Mutating a nanobody against a DUF2493 domain-containing protein

The target, a DUF2493 domain-containing protein from Planctomycetales: MKVLVCGSRGWTRKDLIFDQLQLLEGEVIVIHGAARGADTHAGEVAEELNFDVFACPADWKRYGRAAGIIRNRQMLDDYQPELVLAFVRNWGRSPGSRHTVDLALQRGLDVRVFDEAGPLEVEL

The starting binder, a nanobody: EVQLVESGGGLVQAGESLRLSCAASGSNLDDWNAGWYRQPPGKQREGVAAIGRSGDKVYAESVKGRFAISKANAKNTVYLQMNSLRPEDTAVYYCKVNIRRSAYWGQGTQVTVSS

Residues are numbered sequentially along each chain, not by an antibody scheme. The site includes the target's strand residues Ile29, Asp52, Val53 and Phe54, loop residues Leu24 to Glu27, Asn50 and Phe51, and helical Asp78 and Tyr79. The binder meets it with its three CDR loops and part of its framework.

All structures and binding effects here are computed, and none has been tested experimentally. Each mutant is made from, and compared with, the best design so far, called the baseline.

What impact does N33L have on binding strength? Predicted strength decreases. In CDR1, the binder's Asn33 rests against target Glu27 and hydrogen-bonds to target Asp52. Leucine is similar in size but cannot hydrogen-bond, and probably suits these acidic neighbors poorly. The mutant has no reliably modeled pose, so the starting design remains the baseline.

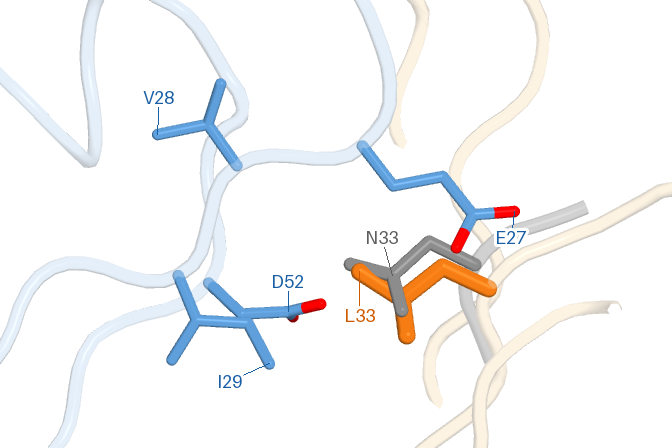
N33L near target Glu27 and Asp52, with the old side chain in gray, the new one in orange and target residues in blue. Only one of the repeated predictions is pictured each time, with dashes for its possible hydrogen bonds; the text counts only contacts that most of the models share.

Does the N98D variant enhance binding? No, it sharply reduces predicted binding. The binder's Asn98, in CDR3, hydrogen-bonds to the backbone of target Asn50. Aspartate keeps the shape but gives up the amide donor and brings a negative charge near target Asp52. Repulsion is plausible, though no dependable pose emerges to check it against.

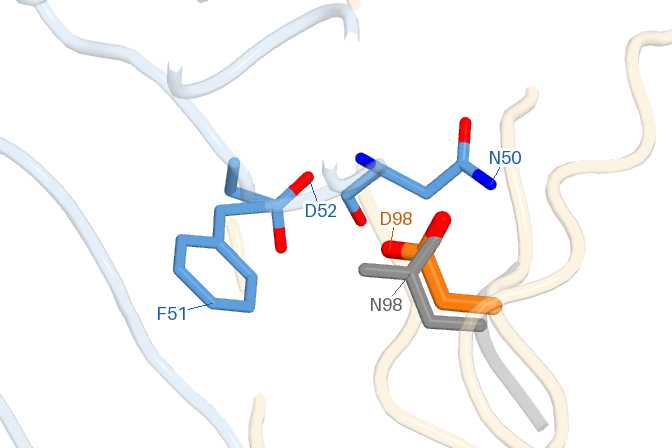
N98D with target Asn50, Phe51 and Asp52.

Does R101I push the binder's affinity up or down? Down, by prediction. Arg101 in the binder's CDR3 hydrogen-bonds to the backbone of target Gln22 and Leu24, lies against target Phe51, and bonds through its own backbone to target Asn50. Isoleucine lacks arginine's reach and polar tip, which may explain the loss, but the mutant's placement is uncertain.

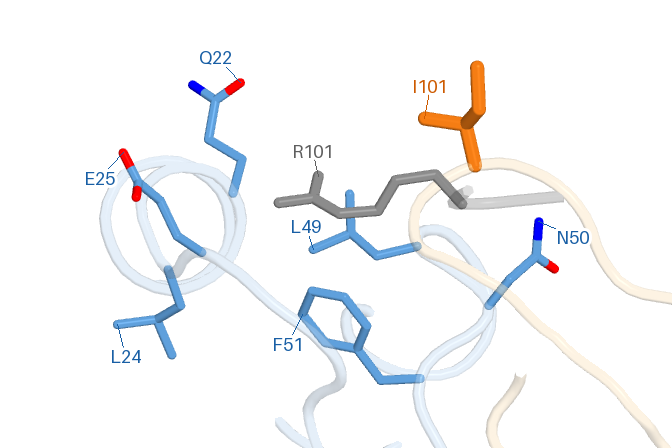
R101I with target Gln22, Leu24, Asn50 and Phe51.

In which direction does G52F push binding? Upward, according to the prediction. The binder's Gly52, in CDR2, only grazes target Glu27. Phenylalanine lays its ring against both Glu27 and Ile29 of the target, and the binder's Ala60 gains contact with target Phe54. The ring seems to cover nonpolar surface that glycine leaves unused. G52F is carried forward in the new baseline.

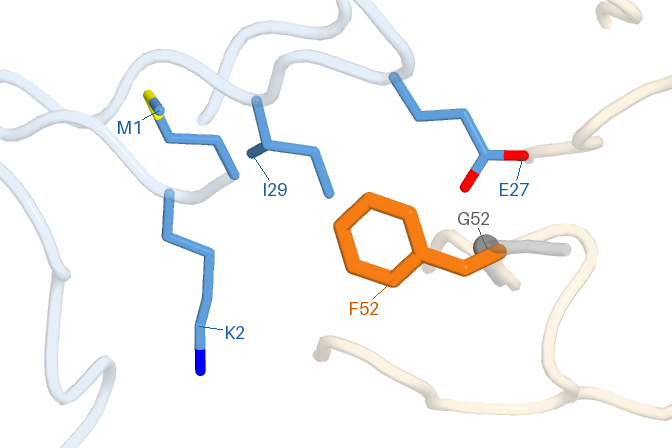
G52F with target Glu27 and Ile29.

Does binding get worse or better with Y59L? Most likely neither, as the predictions are about level. The binder's Tyr59, in CDR2, uses its backbone to hydrogen-bond to target Tyr79. With leucine, only light contact with target Phe54 and Tyr79 remains, suggesting that neither the ring nor that bond is decisive. The baseline keeps tyrosine.

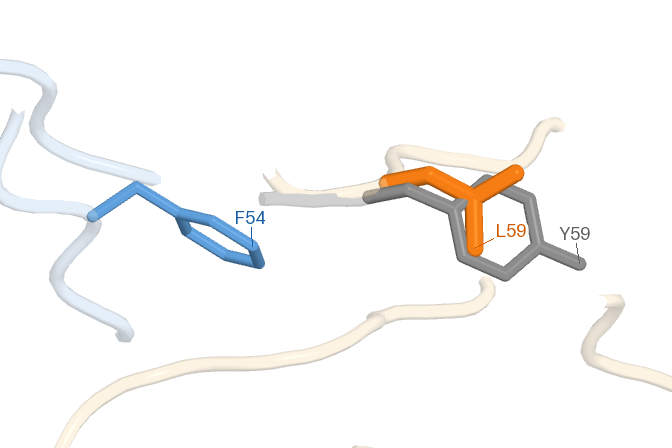
Y59L with target Phe54.

Does K96R strengthen binding? No, predicted binding gets much weaker. The binder's Lys96, in CDR3, forms a salt bridge with target Asp52 and hydrogen-bonds to the backbone of target Asn50 and Phe51. Arginine keeps all of this, but other contacts go: the binder's Asn33 loses its bond to target Asp52, its Phe52 leaves target Glu27, and its Arg53 loses a backbone bond to Glu27. The bulkier tip may nudge the neighboring loops out of place.

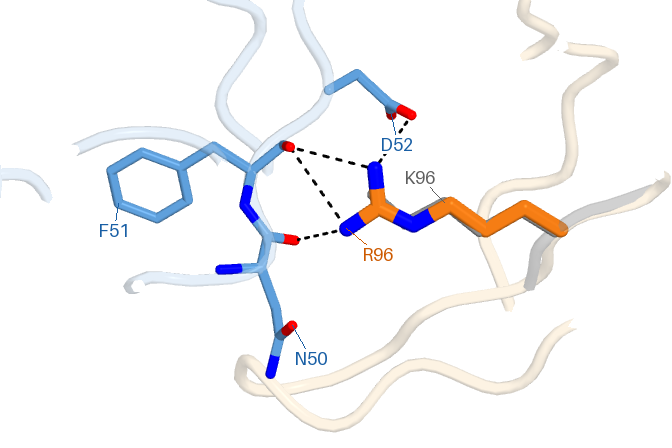
K96R with target Asn50, Phe51 and Asp52.

How does W32Y affect binding strength? Predicted strength decreases greatly. The binder's Trp32, in CDR1, has no lasting contact with the target, and tyrosine merely brushes target Glu27. The binder's Lys64 gains a salt bridge with target Asp78, but Asn33, Phe52 and Arg53 lose the same contacts as with K96R. Tryptophan may support the loops from within the binder.

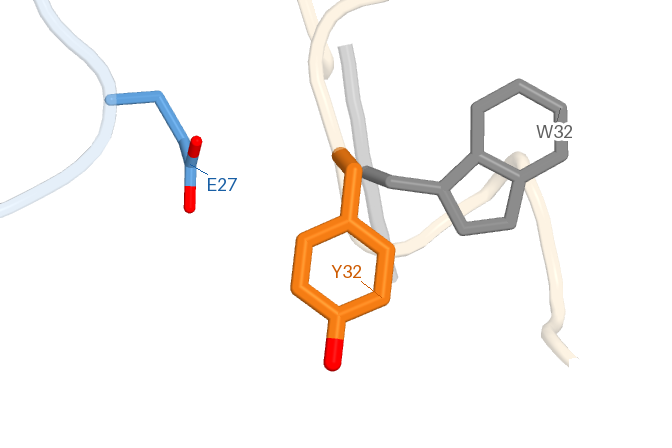
W32Y near target Glu27, with the old binder laid onto the new pose.

Does the N98T variant enhance binding? No, predicted binding drops steeply. Threonine gives up the CDR3 asparagine's bond to the backbone of target Asn50 and only skims target Glu27, Asn50 and Asp52. The binder's Asn33 also loses its bond to target Asp52, and its Arg53 loses packing and a backbone bond with target Glu27. Threonine's hydroxyl probably cannot reach where the amide does.

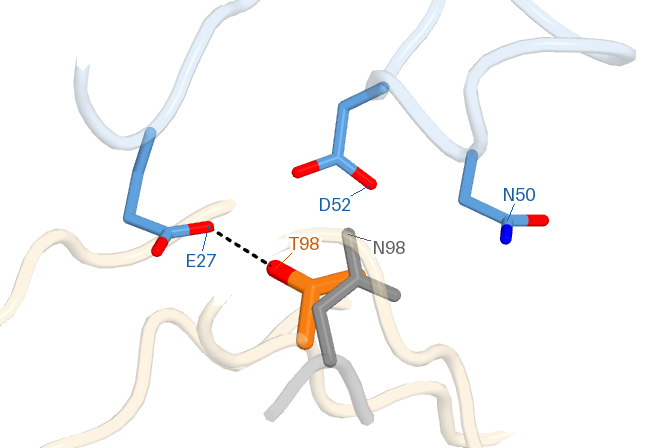
N98T with target Glu27, Asn50 and Asp52.

Would you expect S102I to move affinity up or down? Down, and by a wide predicted margin. The binder's Ser102, in CDR3, lightly touches target Asn50, while isoleucine makes no stable contact. As with W32Y, the binder's Lys64 pairs with target Asp78 while Asn33, Phe52 and Arg53 lose contacts. So faint an original contact hardly explains the drop, and a change in loop shape is one possibility.

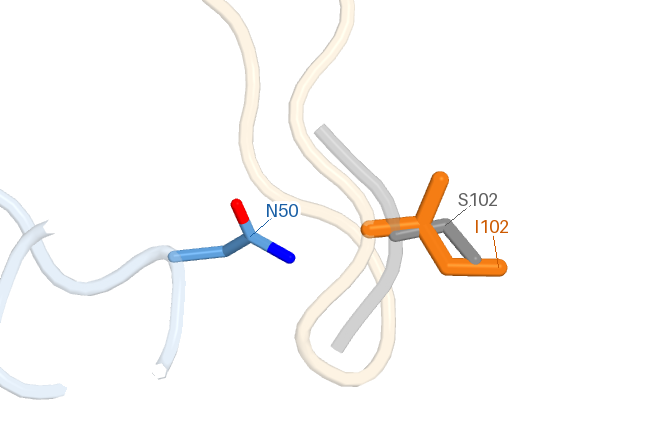
S102I with target Asn50.

Which way does V58L push binding? Strongly downward, in the prediction. Val58 in the binder's CDR2 nestles against a hydrophobic patch formed by target Ile29, Phe54 and Tyr79. Leucine is also nonpolar, but it is longer and branches farther out. It may not fit, although the modeling finds no convincing pose to show this.

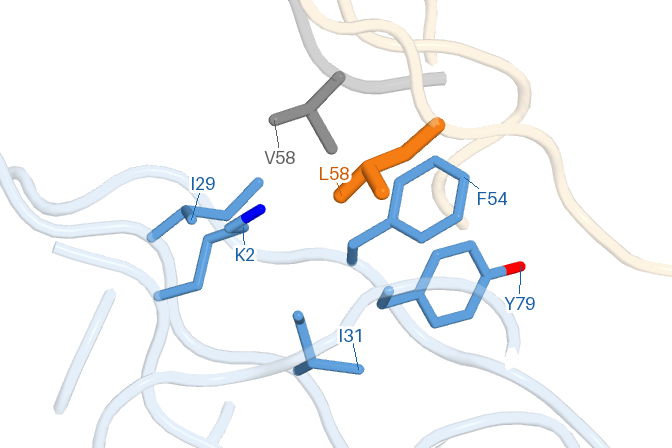
V58L with target Ile29, Phe54 and Tyr79.

Is binding worse or better with R53K? Much worse, the prediction says. In the baseline, the binder's Arg53, in CDR2, engages target Glu27 through packing, a backbone hydrogen bond and a salt bridge. Lysine keeps the charge but has no steady hold on the target. The binder's Lys64 gains a salt bridge to target Asp78, while its Asn33, Phe52 and Ala60 lose contacts with target Asp52, Glu27 and Phe54, respectively. Positive charge alone seems insufficient here.

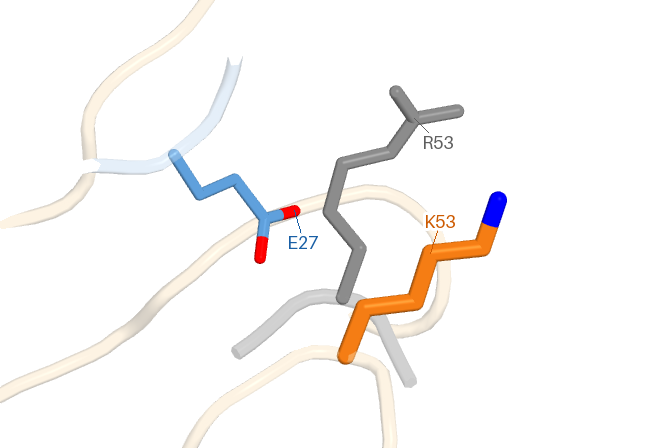
R53K with target Glu27.

Does F52W strengthen binding? No, it is predicted to weaken it considerably. Tryptophan keeps the CDR2 phenylalanine's contacts with target Glu27 and Ile29 and extends to target Met1 and Lys2. However, the binder's Asn33 loses its bond to target Asp52, and its Arg53 loses the backbone bond to target Glu27. The larger ring appears to gain surface at the expense of its neighbors' fit.

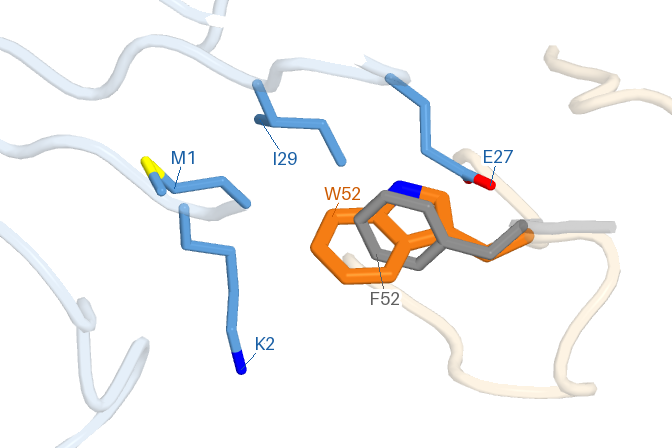
F52W with target Met1, Lys2, Glu27 and Ile29.

What does R53Y do to binding strength? Predicted strength decreases markedly. Tyrosine retains none of the CDR2 arginine's contacts with target Glu27. The binder's Phe52 also leaves Glu27, and its Asn33 loses the bond to target Asp52. The binder's Asn98 switches from target Asn50 to Asp52, and its Lys64 pairs with target Asp78, without making up the loss. The rigid ring may be unable to settle beside Glu27.

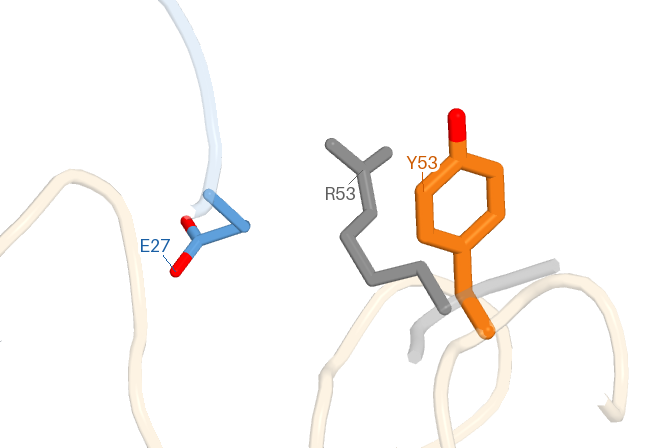
R53Y with target Glu27.

Does the V58I variant enhance binding? No, it reduces predicted binding severely. Isoleucine preserves the branching of the binder's Val58 and adds just a methylene, yet no trustworthy pose results. Together with V58L, this suggests that the patch of target Ile29, Phe54 and Tyr79 has little room beyond valine.

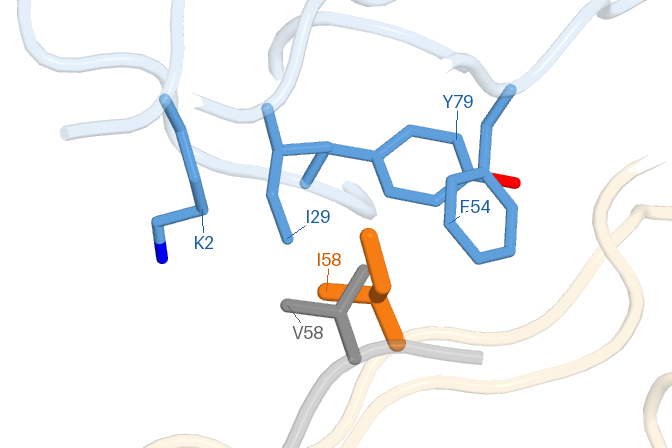
V58I with target Ile29, Phe54 and Tyr79.

Does R53T push affinity up or down? Up, and by a wide predicted margin. Threonine gives up the CDR2 arginine's salt bridge and packing with target Glu27, but keeps the backbone bond and adds a side-chain hydrogen bond to that residue. The binder's Asn98 moves its bond from target Asn50 to Asp52, and its Asn33 lets go of Asp52. Those shifts also occur with R53Y, so the likelier source of the gain is a short polar side chain that holds Glu27 where lysine and tyrosine do not. The new baseline carries G52F and R53T.

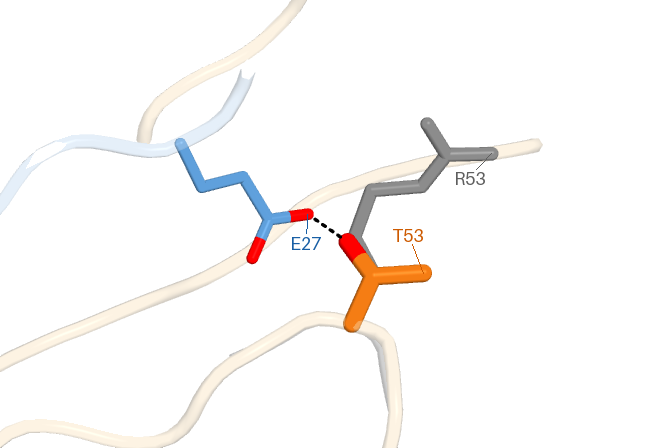
R53T with target Glu27.

In which direction does S102G push binding? Downward, by prediction. Glycine removes the slight contact between the binder's Ser102 and target Asn50, which alone explains little. Glycine loosens a backbone while isoleucine restricts it, so serine may suit the shape of CDR3 better than either.

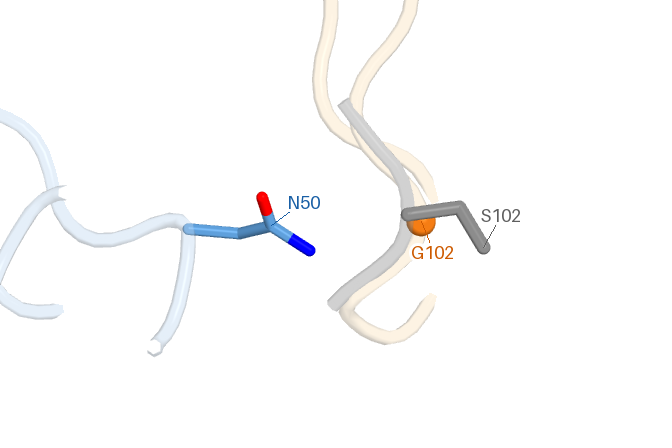
S102G with target Asn50.

With R53T now in place, does binding get worse or better with N98T? Worse, according to the prediction. The binder's Asn98 now hydrogen-bonds to target Asp52, and threonine trades that for a glancing contact with target Asn50. The binder's Thr53 gains packing against target Glu27, but this does not compensate. In both backgrounds, asparagine makes a bond that threonine misses. The baseline stays.

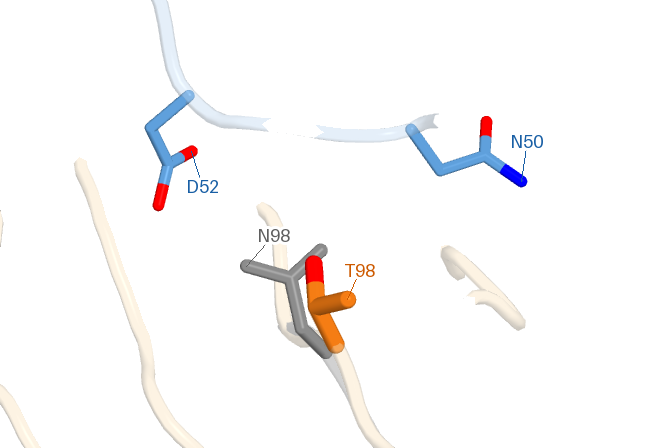
N98T with target Asn50 and Asp52.

The best design carries G52F and R53T, has a confidently modeled interface, and is predicted to bind far better than the start: EVQLVESGGGLVQAGESLRLSCAASGSNLDDWNAGWYRQPPGKQREGVAAIFTSGDKVYAESVKGRFAISKANAKNTVYLQMNSLRPEDTAVYYCKVNIRRSAYWGQGTQVTVSS

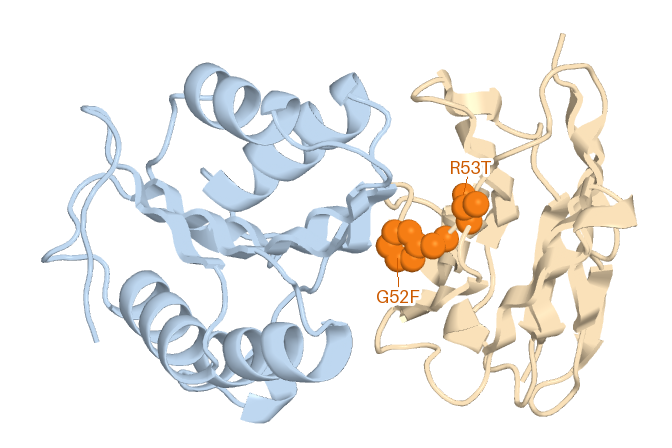
The final complex, with the target in pale blue, the binder in pale orange and the side chains that differ from the start as orange spheres.

The predictions favor a binder that meets this target's acidic residues and exposed backbone with well-placed hydrogen-bond donors. Around target Asn50 to Val53, these are the binder's Lys96, Asn98 and Tyr37, the last never varied here. The binder's long Arg101 reaches the backbone of target Leu24. At target Glu27, the favored partners are a short polar threonine at binder position 53 and asparagine at 33.

On the hydrophobic surface, the predictions favor exact size: phenylalanine at binder position 52 against target Ile29, and valine at 58 against target Ile29, Phe54 and Tyr79. The binder's Trp32 and Ser102 are best kept despite little direct contact, while position 59 tolerates leucine. The changes to avoid are extra bulk at binder positions 52, 58 and 96, an acid or threonine at 98, lysine or tyrosine at 53, and aliphatic replacements at 33 and 101.